A tyrosine on one of the target's strands lies against several binder side chains where this design begins. The target is a laccase domain-containing protein from Veillonella sp., and its partner is an 84-residue minibinder. Nothing here has been assayed: the structures and all effects on binding are a model's predictions.

Target sequence: DCVPVGIYDPVHHVVATVHAGWRGAIGHLPVITIEAMQRDFGTRFEDCYVYLGPSIGPKSFEVNQELADTFTDEWKKITDANSDELVRYIVRDGASKATPHVELWRFIEEDLLQRGVPKDQICIGGTDSMTDENCFSYRREHGKTGRMALFGMLEKR

Starting binder: DRLAFFMVPLSILDELYKEIKKDINKDLKVSIHKFNIKKPDVAPLFLIGKKKVIDKNIDKYIDLIKKLAKDKKEEFYIFSIDIN

Computed backbone of the complex, before any changes:
Amino acid sequence: DCVPVGIYDPVHHVVATVHAGWRGAIGHLPVITIEAMQRDFGTRFEDCYVYLGPSIGPKSFEVNQELADTFTDEWKKITDANSDELVRYIVRDGASKATPHVELWRFIEEDLLQRGVPKDQICIGGTDSMTDENCFSYRREHGKTGRMALFGMLEKR
Amino acid sequence: DRLAFFMVPLSILDELYKEIKKDINKDLKVSIHKFNIKKPDVAPLFLIGKKKVIDKNIDKYIDLIKKLAKDKKEEFYIFSIDIN
């Protein structure tokens, strides 16, 4: 139930990884991460490259109506685009009624686009090929930044 | 299966892969992806395999990435945020 998000600022040589489940997506965690990069390193949204990797669990995430409505409300705060791109009603095998599903990757993409990450710098990879039990994202669960980072500065190529 | 995700500098990718492939078998695979629309200096790298195998080896691979990046004088700042 999460999208691995890789973020790269080539100007300041900052790499971030973000584990965005539905709570992280609706809470704008990828945007918050770039805002933290901006605060700490001077990162600009327009310079960022973003990789939206294979989803953890189904790509179209089934939710109850209350959560679907919450996602729709958040979507309308960030964009004028039709919410049909975000919330889809799908009839599951053996079901008699369509249920709402949220496209987490689409919310994350739109969130970033609206803040200025160029569309041609966002790469969407993967399909619904993994489950929560089979997914491990490298993370340090703290909001700190600085020179304790895992990698050093990139040399120019 | 479990998936581990890294953003690694291209300059260390070949050496990193040489070490990871020593561990590749039916229980551990590696998948290297690209930013298909531009050519940044990093690549997404996924380790795919049995939970136990990935968990046992993950710190080794983190340490290896740090060492290789230092040897190549690559400097990144890595952080992640989890809202849980």
């Amino acid at each position: 139930d999460c999208v691995p998000v890789g973020i790269y600022d080539p100007v300041h040589h900052v790499v971030a990884t973000v584990h965005a489940g539905w709570r992280g997506a609706i809470g704008h965690l990828p945007v918050i991460t770039i805002e933290a990069m901006q605060r700490d390193f001077g990162t600009r949204f327009e310079d960022c490259y973003v990789y939206l990797g294979p989803s953890i669990g189904p790509k179209s995430f089934e939710v109850n109506q209350e959560l679907a409505d919450t996602f729709t409300d958040e979507w309308k705060k960030i964009t004028d685009a039709n919410s049909d791109e975000l919330v889809r009603y799908i009839v599951r095998d053996g079901a008699s009624k369509a249920t709402p599903h949220v496209e987490l990757w689409r919310f994350i993409e739109e969130d970033l686009l609206q803040r200025g990450v160029p569309k041609d710098q966002i790469c969407i990879g993967g399909t619904d090929s993994m489950t929560d039990e089979n997914c491990f994202s490298y993370r340090r669960e703290h909001g700190k930044t600085g020179r304790m980072a895992l990698f050093g500065m990139l040399e120019k190529r | 299966d479990r998936l581990a995700f890294f953003m690694v500098p291209l300059s260390i990718l070949d050496e990193l892969y040489k070490e990871i492939k020593k561990d590749i078998n039916k229980d551990l695979k590696v998948s290297i992806h690209k930013f298909n629309i531009k050519k940044p200096d990093v690549a997404p790298l996924f380790l795919i395999g049995k939970k136990k195998v990935i968990d046992k080896n993950i710190d080794k691979y983190i340490d290896l990435i740090k060492k290789l990046a230092k040897d190549k004088k690559e400097e990144f700042y890595i952080f992640s945020i989890d809202i849980n």

That tyrosine is the target's Tyr51. Each trial mutates the working design, meaning the best binder so far, and is compared with it.

The binder's strand residue Tyr77 rests against the target's Val14 and Phe41 and pairs backbones with Val15. What does Y77K do?

Prediction: It is expected to enhance affinity greatly, and joins the working design. Lysine keeps those contacts and adds hydrogen bonds to the backbone of the target's His12 and His13, probably securing the strand pairing.

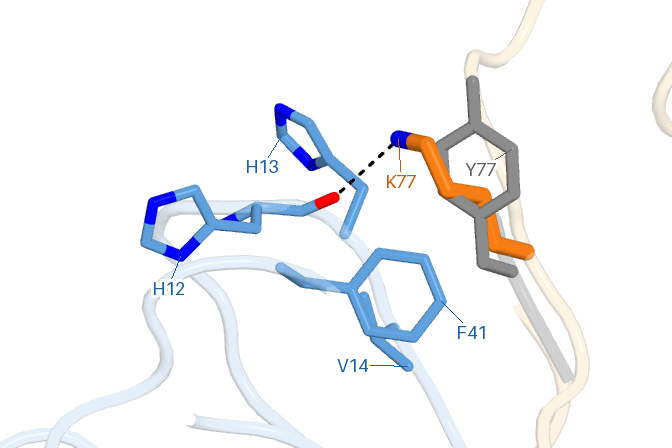
Y77K (old side chain gray, new orange) beside the target's His12, His13, Val14 and Phe41 (blue). In every panel, a dashed line is a polar contact in that particular model; the description keeps to bonds found in a majority of the models.

The binder's Ile32 has no steady contact, while its loop residues Asn36 and Lys39 respectively touch the target's Cys123 and graze Tyr49. How do I32W, N36Y and K39R fare together?

Prediction: The trio is expected to reduce affinity sharply. No new side chain finds a steady partner, and the binder's Lys38 loses packing against the target's Asp120 and Gln121. The loop may be displaced, though no single mutation can be blamed.

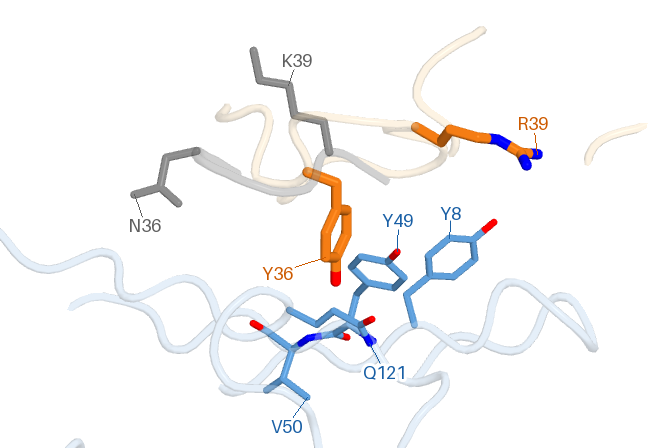
N36Y and K39R near the target's Tyr8, Tyr49, Val50 and Gln121.

The binder's Lys38 lies along the target's Tyr49, Asp120 and Gln121, forming a salt bridge with Asp120; its Glu75 skims the target's His13. What follows from K38F with E75T?

Prediction: This pair is expected to reduce affinity greatly. Threonine still skims the target's His13, but phenylalanine holds no steady contact. The lost salt bridge is the likelier cause, although the mutations come together.

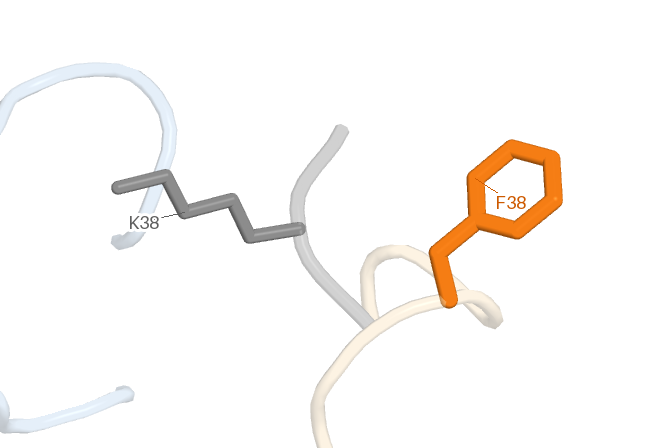
K38F, with no target residue near enough to draw.

The binder's Arg2 brushes the target's Met153 and Lys156, its Asn36 touches the target's Cys123, and its helical Ala69 has no steady partner. What about R2N, N36D and A69L?

Prediction: Together they are expected to enhance affinity, and all three are carried forward. Aspartate stays against the target's Cys123, and the other two make no lasting contact, so the contacts leave the gain unexplained.

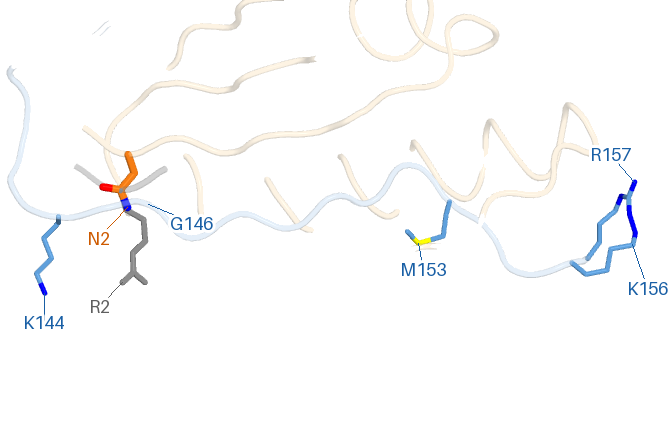
R2N near the target's Lys144, Met153, Lys156 and Arg157.

Ile48, on a binder strand, makes no steady target contact. Does I48Y matter?

Prediction: Affinity is expected to stay about the same, and isoleucine remains. Tyrosine also finds no lasting partner, which may explain the indifference.

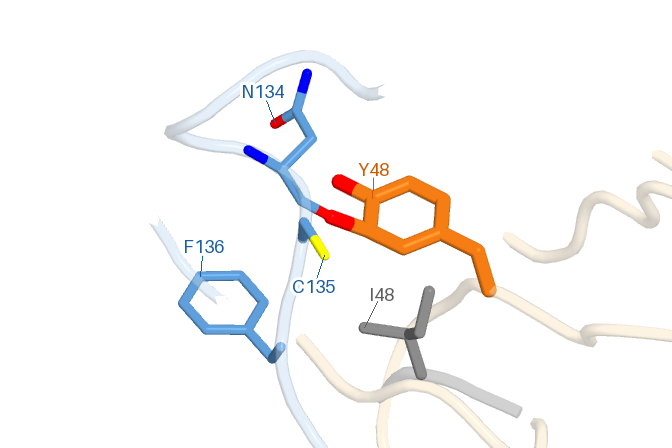
I48Y near the target's Asn134, Cys135 and Phe136.

The binder's strand residue Ile78 leans on the target's Phe151. What happens with I78R?

Prediction: The mutation is expected to reduce affinity markedly. Arginine reaches the target's Ala149, Leu150 and Phe151, but the binder shifts and its His33 loses the hydrogen bond to the target's Tyr51. A long, charged side chain probably suits this nonpolar patch poorly.

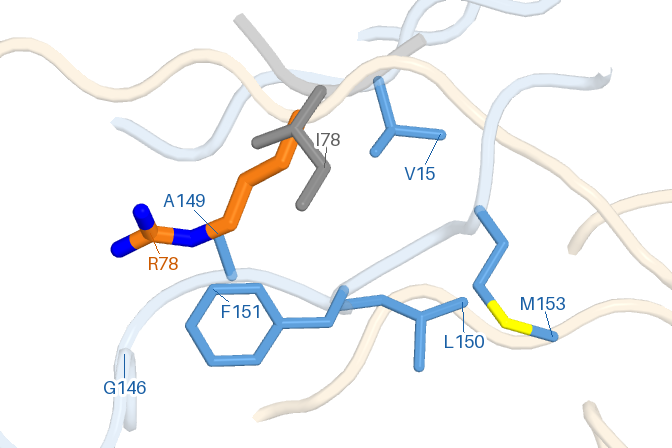
I78R with the target's Val15, Ala149, Leu150 and Phe151.

From a binder loop, Phe35 covers the target's Tyr49, Val50, Tyr51 and Cys123. How does F35N compare?

Prediction: It is expected to reduce affinity substantially. Asparagine retains none of these contacts, and the binder's Lys38 loses its backbone hydrogen bond to the target's Asp120. The ring seems to anchor the whole loop.

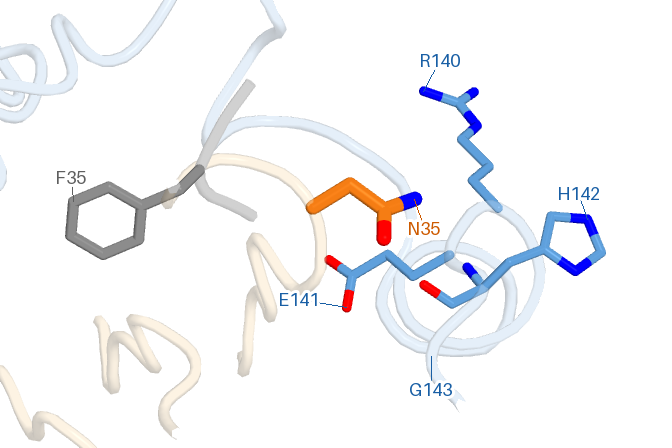
F35N with the target's Arg140, Glu141, His142 and Gly143.

The binder's Val42 sits on a strand against the target's Tyr8. What does V42F bring?

Prediction: The change is expected to reduce affinity greatly. Phenylalanine touches both Tyr8 and Val15 of the target, but the binder's Asp36 and Lys38 lose contacts. The extra bulk probably pushes the binder out of position.

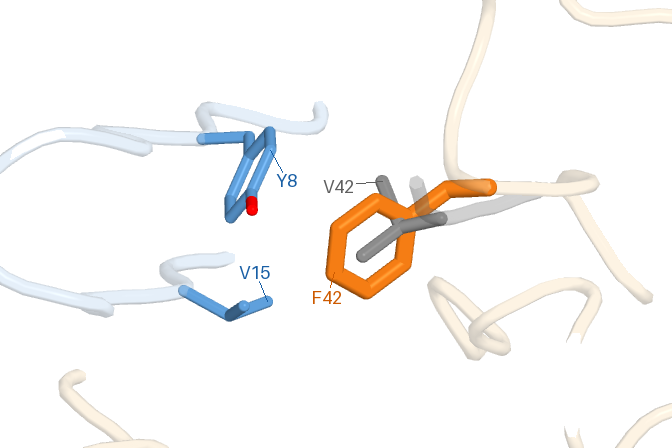
V42F beside the target's Tyr8 and Val15.

The binder's Lys38 meets the target's Tyr49 and Gln121 and holds Asp120 by a salt bridge and a backbone hydrogen bond. What does K38Y do alone?

Prediction: It is expected to reduce affinity steeply. Tyrosine keeps only the contact with the target's Tyr49. Both aromatic replacements lose the salt bridge, suggesting that this position needs its positive charge.

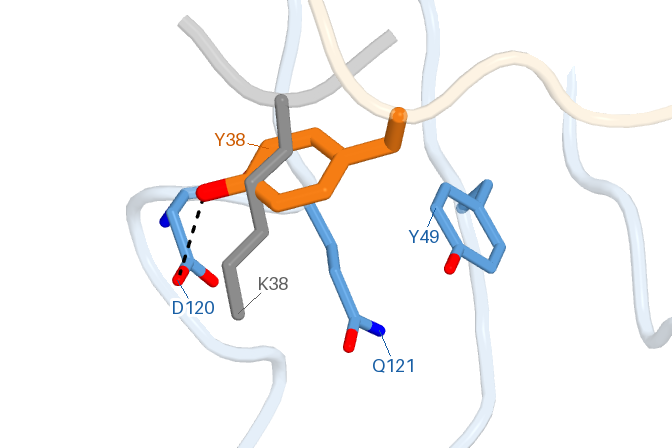
K38Y with the target's Tyr49, Asp120 and Gln121.

In the binder's tail, Ile81 touches the target's helical Thr33, while Asp82 has no steady partner. What comes of I81M with D82Y?

Prediction: The pair is expected to leave affinity roughly unchanged and is not kept. Methionine retains the target's Thr33 and pairs backbones with Thr17; tyrosine meets His19 and Leu150 and hydrogen-bonds to the Met148 backbone. Why these additions bring no gain is unclear.

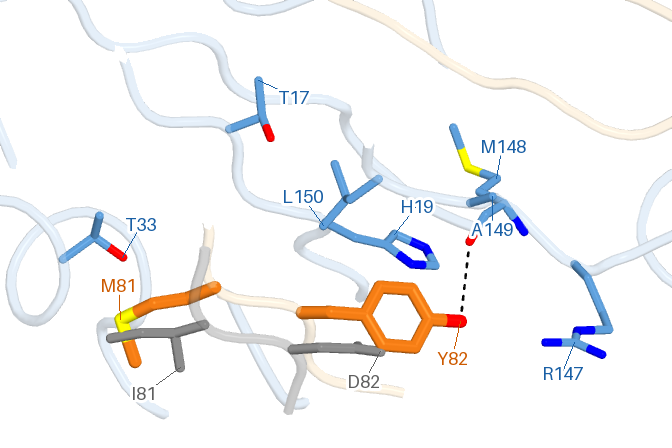
I81M and D82Y with the target's Thr17, His19, Thr33, Met148 and Leu150.

The binder's loop residue Ala4 has no steady contact, and its Glu75 grazes the target's His13, Glu155 and Lys156. Where do A4D and E75Q lead?

Prediction: They are expected to enhance affinity, and both enter the working design. Aspartate hydrogen-bonds to the target's His19, which the binder's Phe5 now touches too, while glutamine stays peripheral. The new bond plausibly helps, but neither mutation is tested alone.

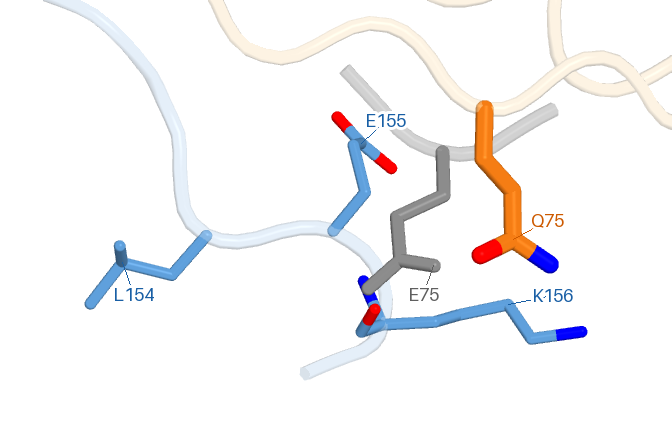
E75Q near the target's Leu154, Glu155 and Lys156.

The binder's strand residue Phe46 nestles against the target's Pro4, Tyr51 and Met130. How does F46W fare?

Prediction: It is expected to reduce affinity considerably. Tryptophan keeps the target's Pro4 but trades Tyr51 and Met130 for Gly53 and Pro54. The binder's Asp4 and His33 lose their hydrogen bonds, suggesting that the larger ring unseats it.

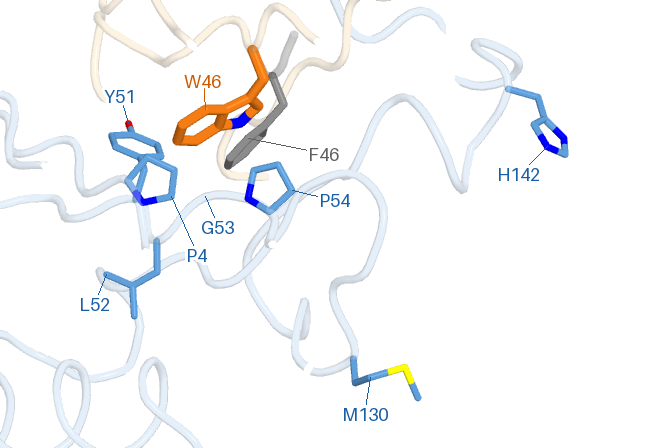
F46W with the target's Pro4, Tyr51, Gly53, Pro54 and Met130.

The binder's Phe5 spans the target's Pro4, Val5, Gly6, Thr17 and His19, while its Ser31 brushes the target's Met130. What is the effect of F5S with S31R?

Prediction: The combination is expected to reduce affinity. Serine only grazes the target's Pro4, Thr17 and Met153, and arginine skims Phe136 and Ser137. Losing the ring's broad packing is a likely, though not isolated, cause.

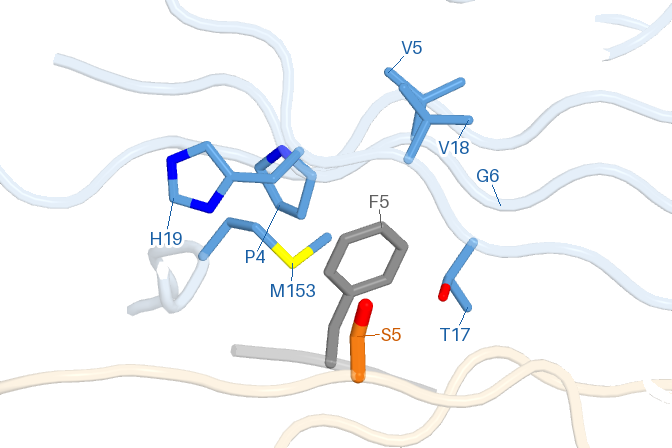
F5S with the target's Pro4, Val5, Gly6, Thr17 and His19.

The binder's strand residue Met7 lies over the target's Gly6 and Val15, and its Ile83 touches the target's Leu29. What about M7L with I83V?

Prediction: These mutations are expected to reduce affinity. Both keep their partners and leucine adds the target's Ile7, but the binder's Lys77 loses its backbone bond to the target's Val15. Branched leucine may disturb the pairing, though valine could contribute.

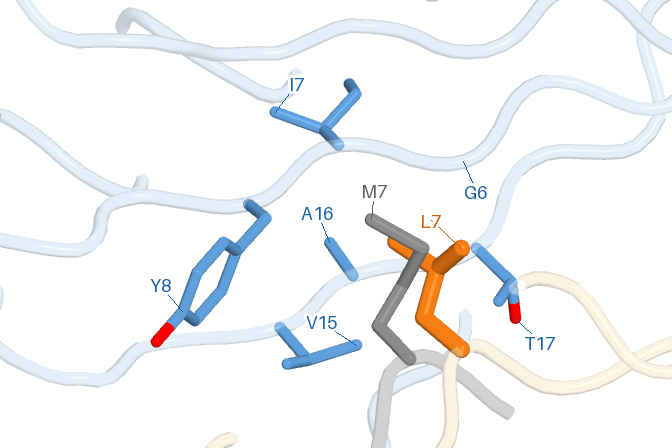
M7L with the target's Gly6, Ile7 and Val15.

The binder's Phe35 still covers the target's Tyr49, Val50, Tyr51 and Cys123. How does F35M perform?

Prediction: It is expected to reduce affinity greatly. Methionine retains only the target's Tyr51, and the binder's Asp36 and Lys38 lose contacts. Taken with the asparagine result, this suggests that the flat ring matters, beyond being hydrophobic.

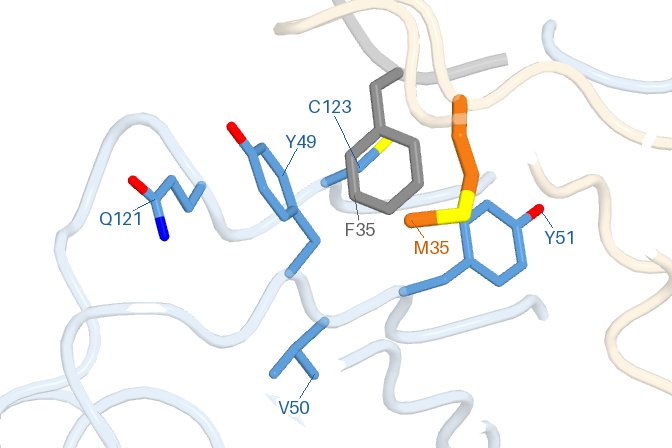
F35M with the target's Tyr49, Val50, Tyr51 and Cys123.

The binder's Asp4 hydrogen-bonds to the target's His19, and its Gln75 brushes the target's His13 and Lys156. What do D4Y and Q75E do?

Prediction: They are expected to reduce affinity. Tyrosine merely grazes the target's Tyr138, and glutamate has no steady partner. The lost hydrogen bond may be responsible, but positions 4 and 75 again change together.

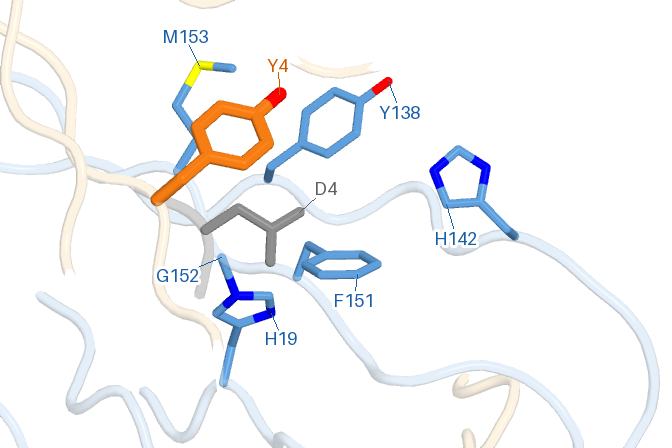
D4Y with the target's His19, Tyr138 and His142.

Leu47, on a binder strand, has no steady target contact. What follows from L47E?

Prediction: It is expected to reduce affinity severely, and the model cannot place the binder reliably. Leucine may support the binder's own core, where a charge would be costly.

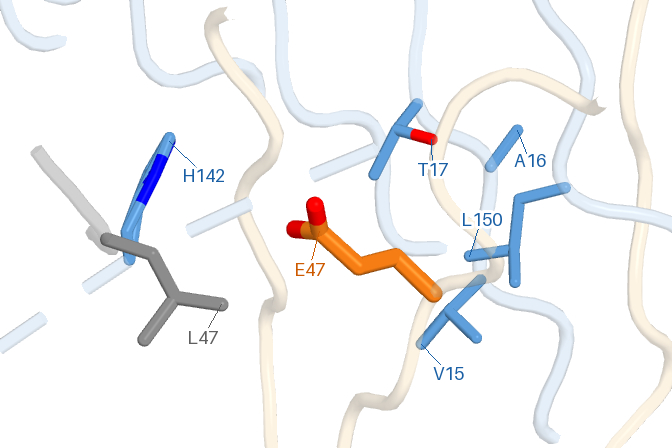
L47E, overlaid on the earlier pose, with the target's Val15, Ala16, Thr17 and Leu150.

The binder's Asp1 skims the target's Ile56, and its Phe5 spans the target's Pro4, Val5, Gly6, Thr17 and His19. How do D1F and F5Y fare?

Prediction: The pair is expected to reduce affinity sharply. Phe1 only skims the target's Ile56. The binder's Tyr5 hydrogen-bonds to the target's Val5 backbone but loses Gly6 and His19, and the binder's Asp4 loses its hydrogen bond. Accommodating the hydroxyl may shift the loop, though D1F could share the blame.

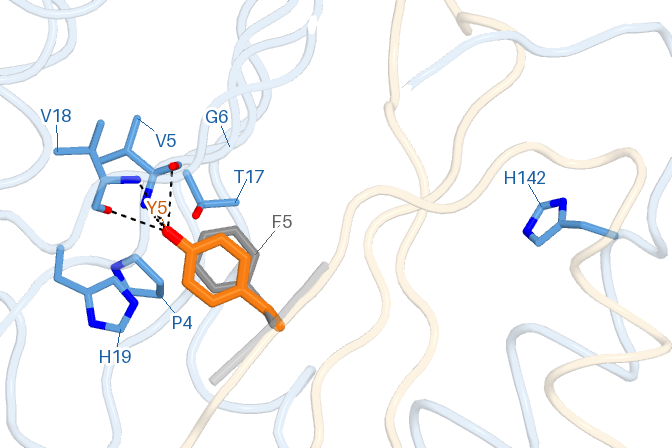
F5Y with the target's Pro4, Val5, Gly6, Thr17 and His19.

The best design overall carries R2N, A4D, N36D, A69L, E75Q and Y77K. It is expected to have much higher affinity than the starting binder, and its interface is predicted with confidence.

Final binder: DNLDFFMVPLSILDELYKEIKKDINKDLKVSIHKFDIKKPDVAPLFLIGKKKVIDKNIDKYIDLIKKLLKDKKEQFKIFSIDIN

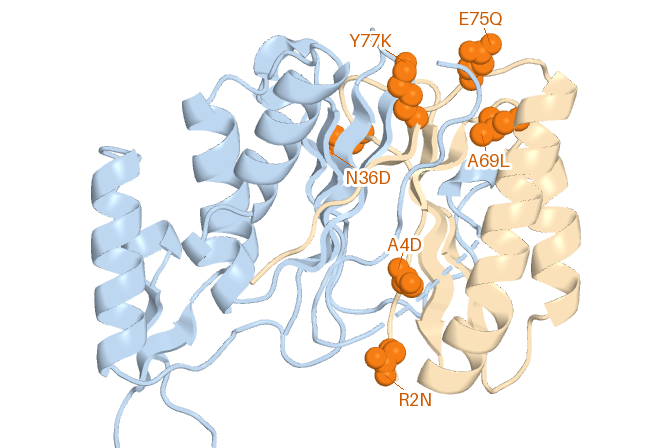
The final complex, with the target pale blue, the binder pale orange and the mutated side chains as orange spheres.

For this target, the predictions favor a binder strand paired with the target's His13 and Val15, with lysine at binder position 77 and nonpolar isoleucine at 78. They favor phenylalanine at 35 and 46, both against the target's Tyr51, a compact valine at 42 against the target's Tyr8, and lysine at 38 for the target's Asp120. On evidence from combined mutations only, they also favor aspartate at binder position 4 for the target's His19, phenylalanine at 5 and methionine at 7.

In the binder, they argue against extra bulk at 42 and 46, aromatics at 38, loss of the ring at 35, arginine at 78 and glutamate at 47. Extra local contacts are not enough, especially when they dislodge the anchors elsewhere.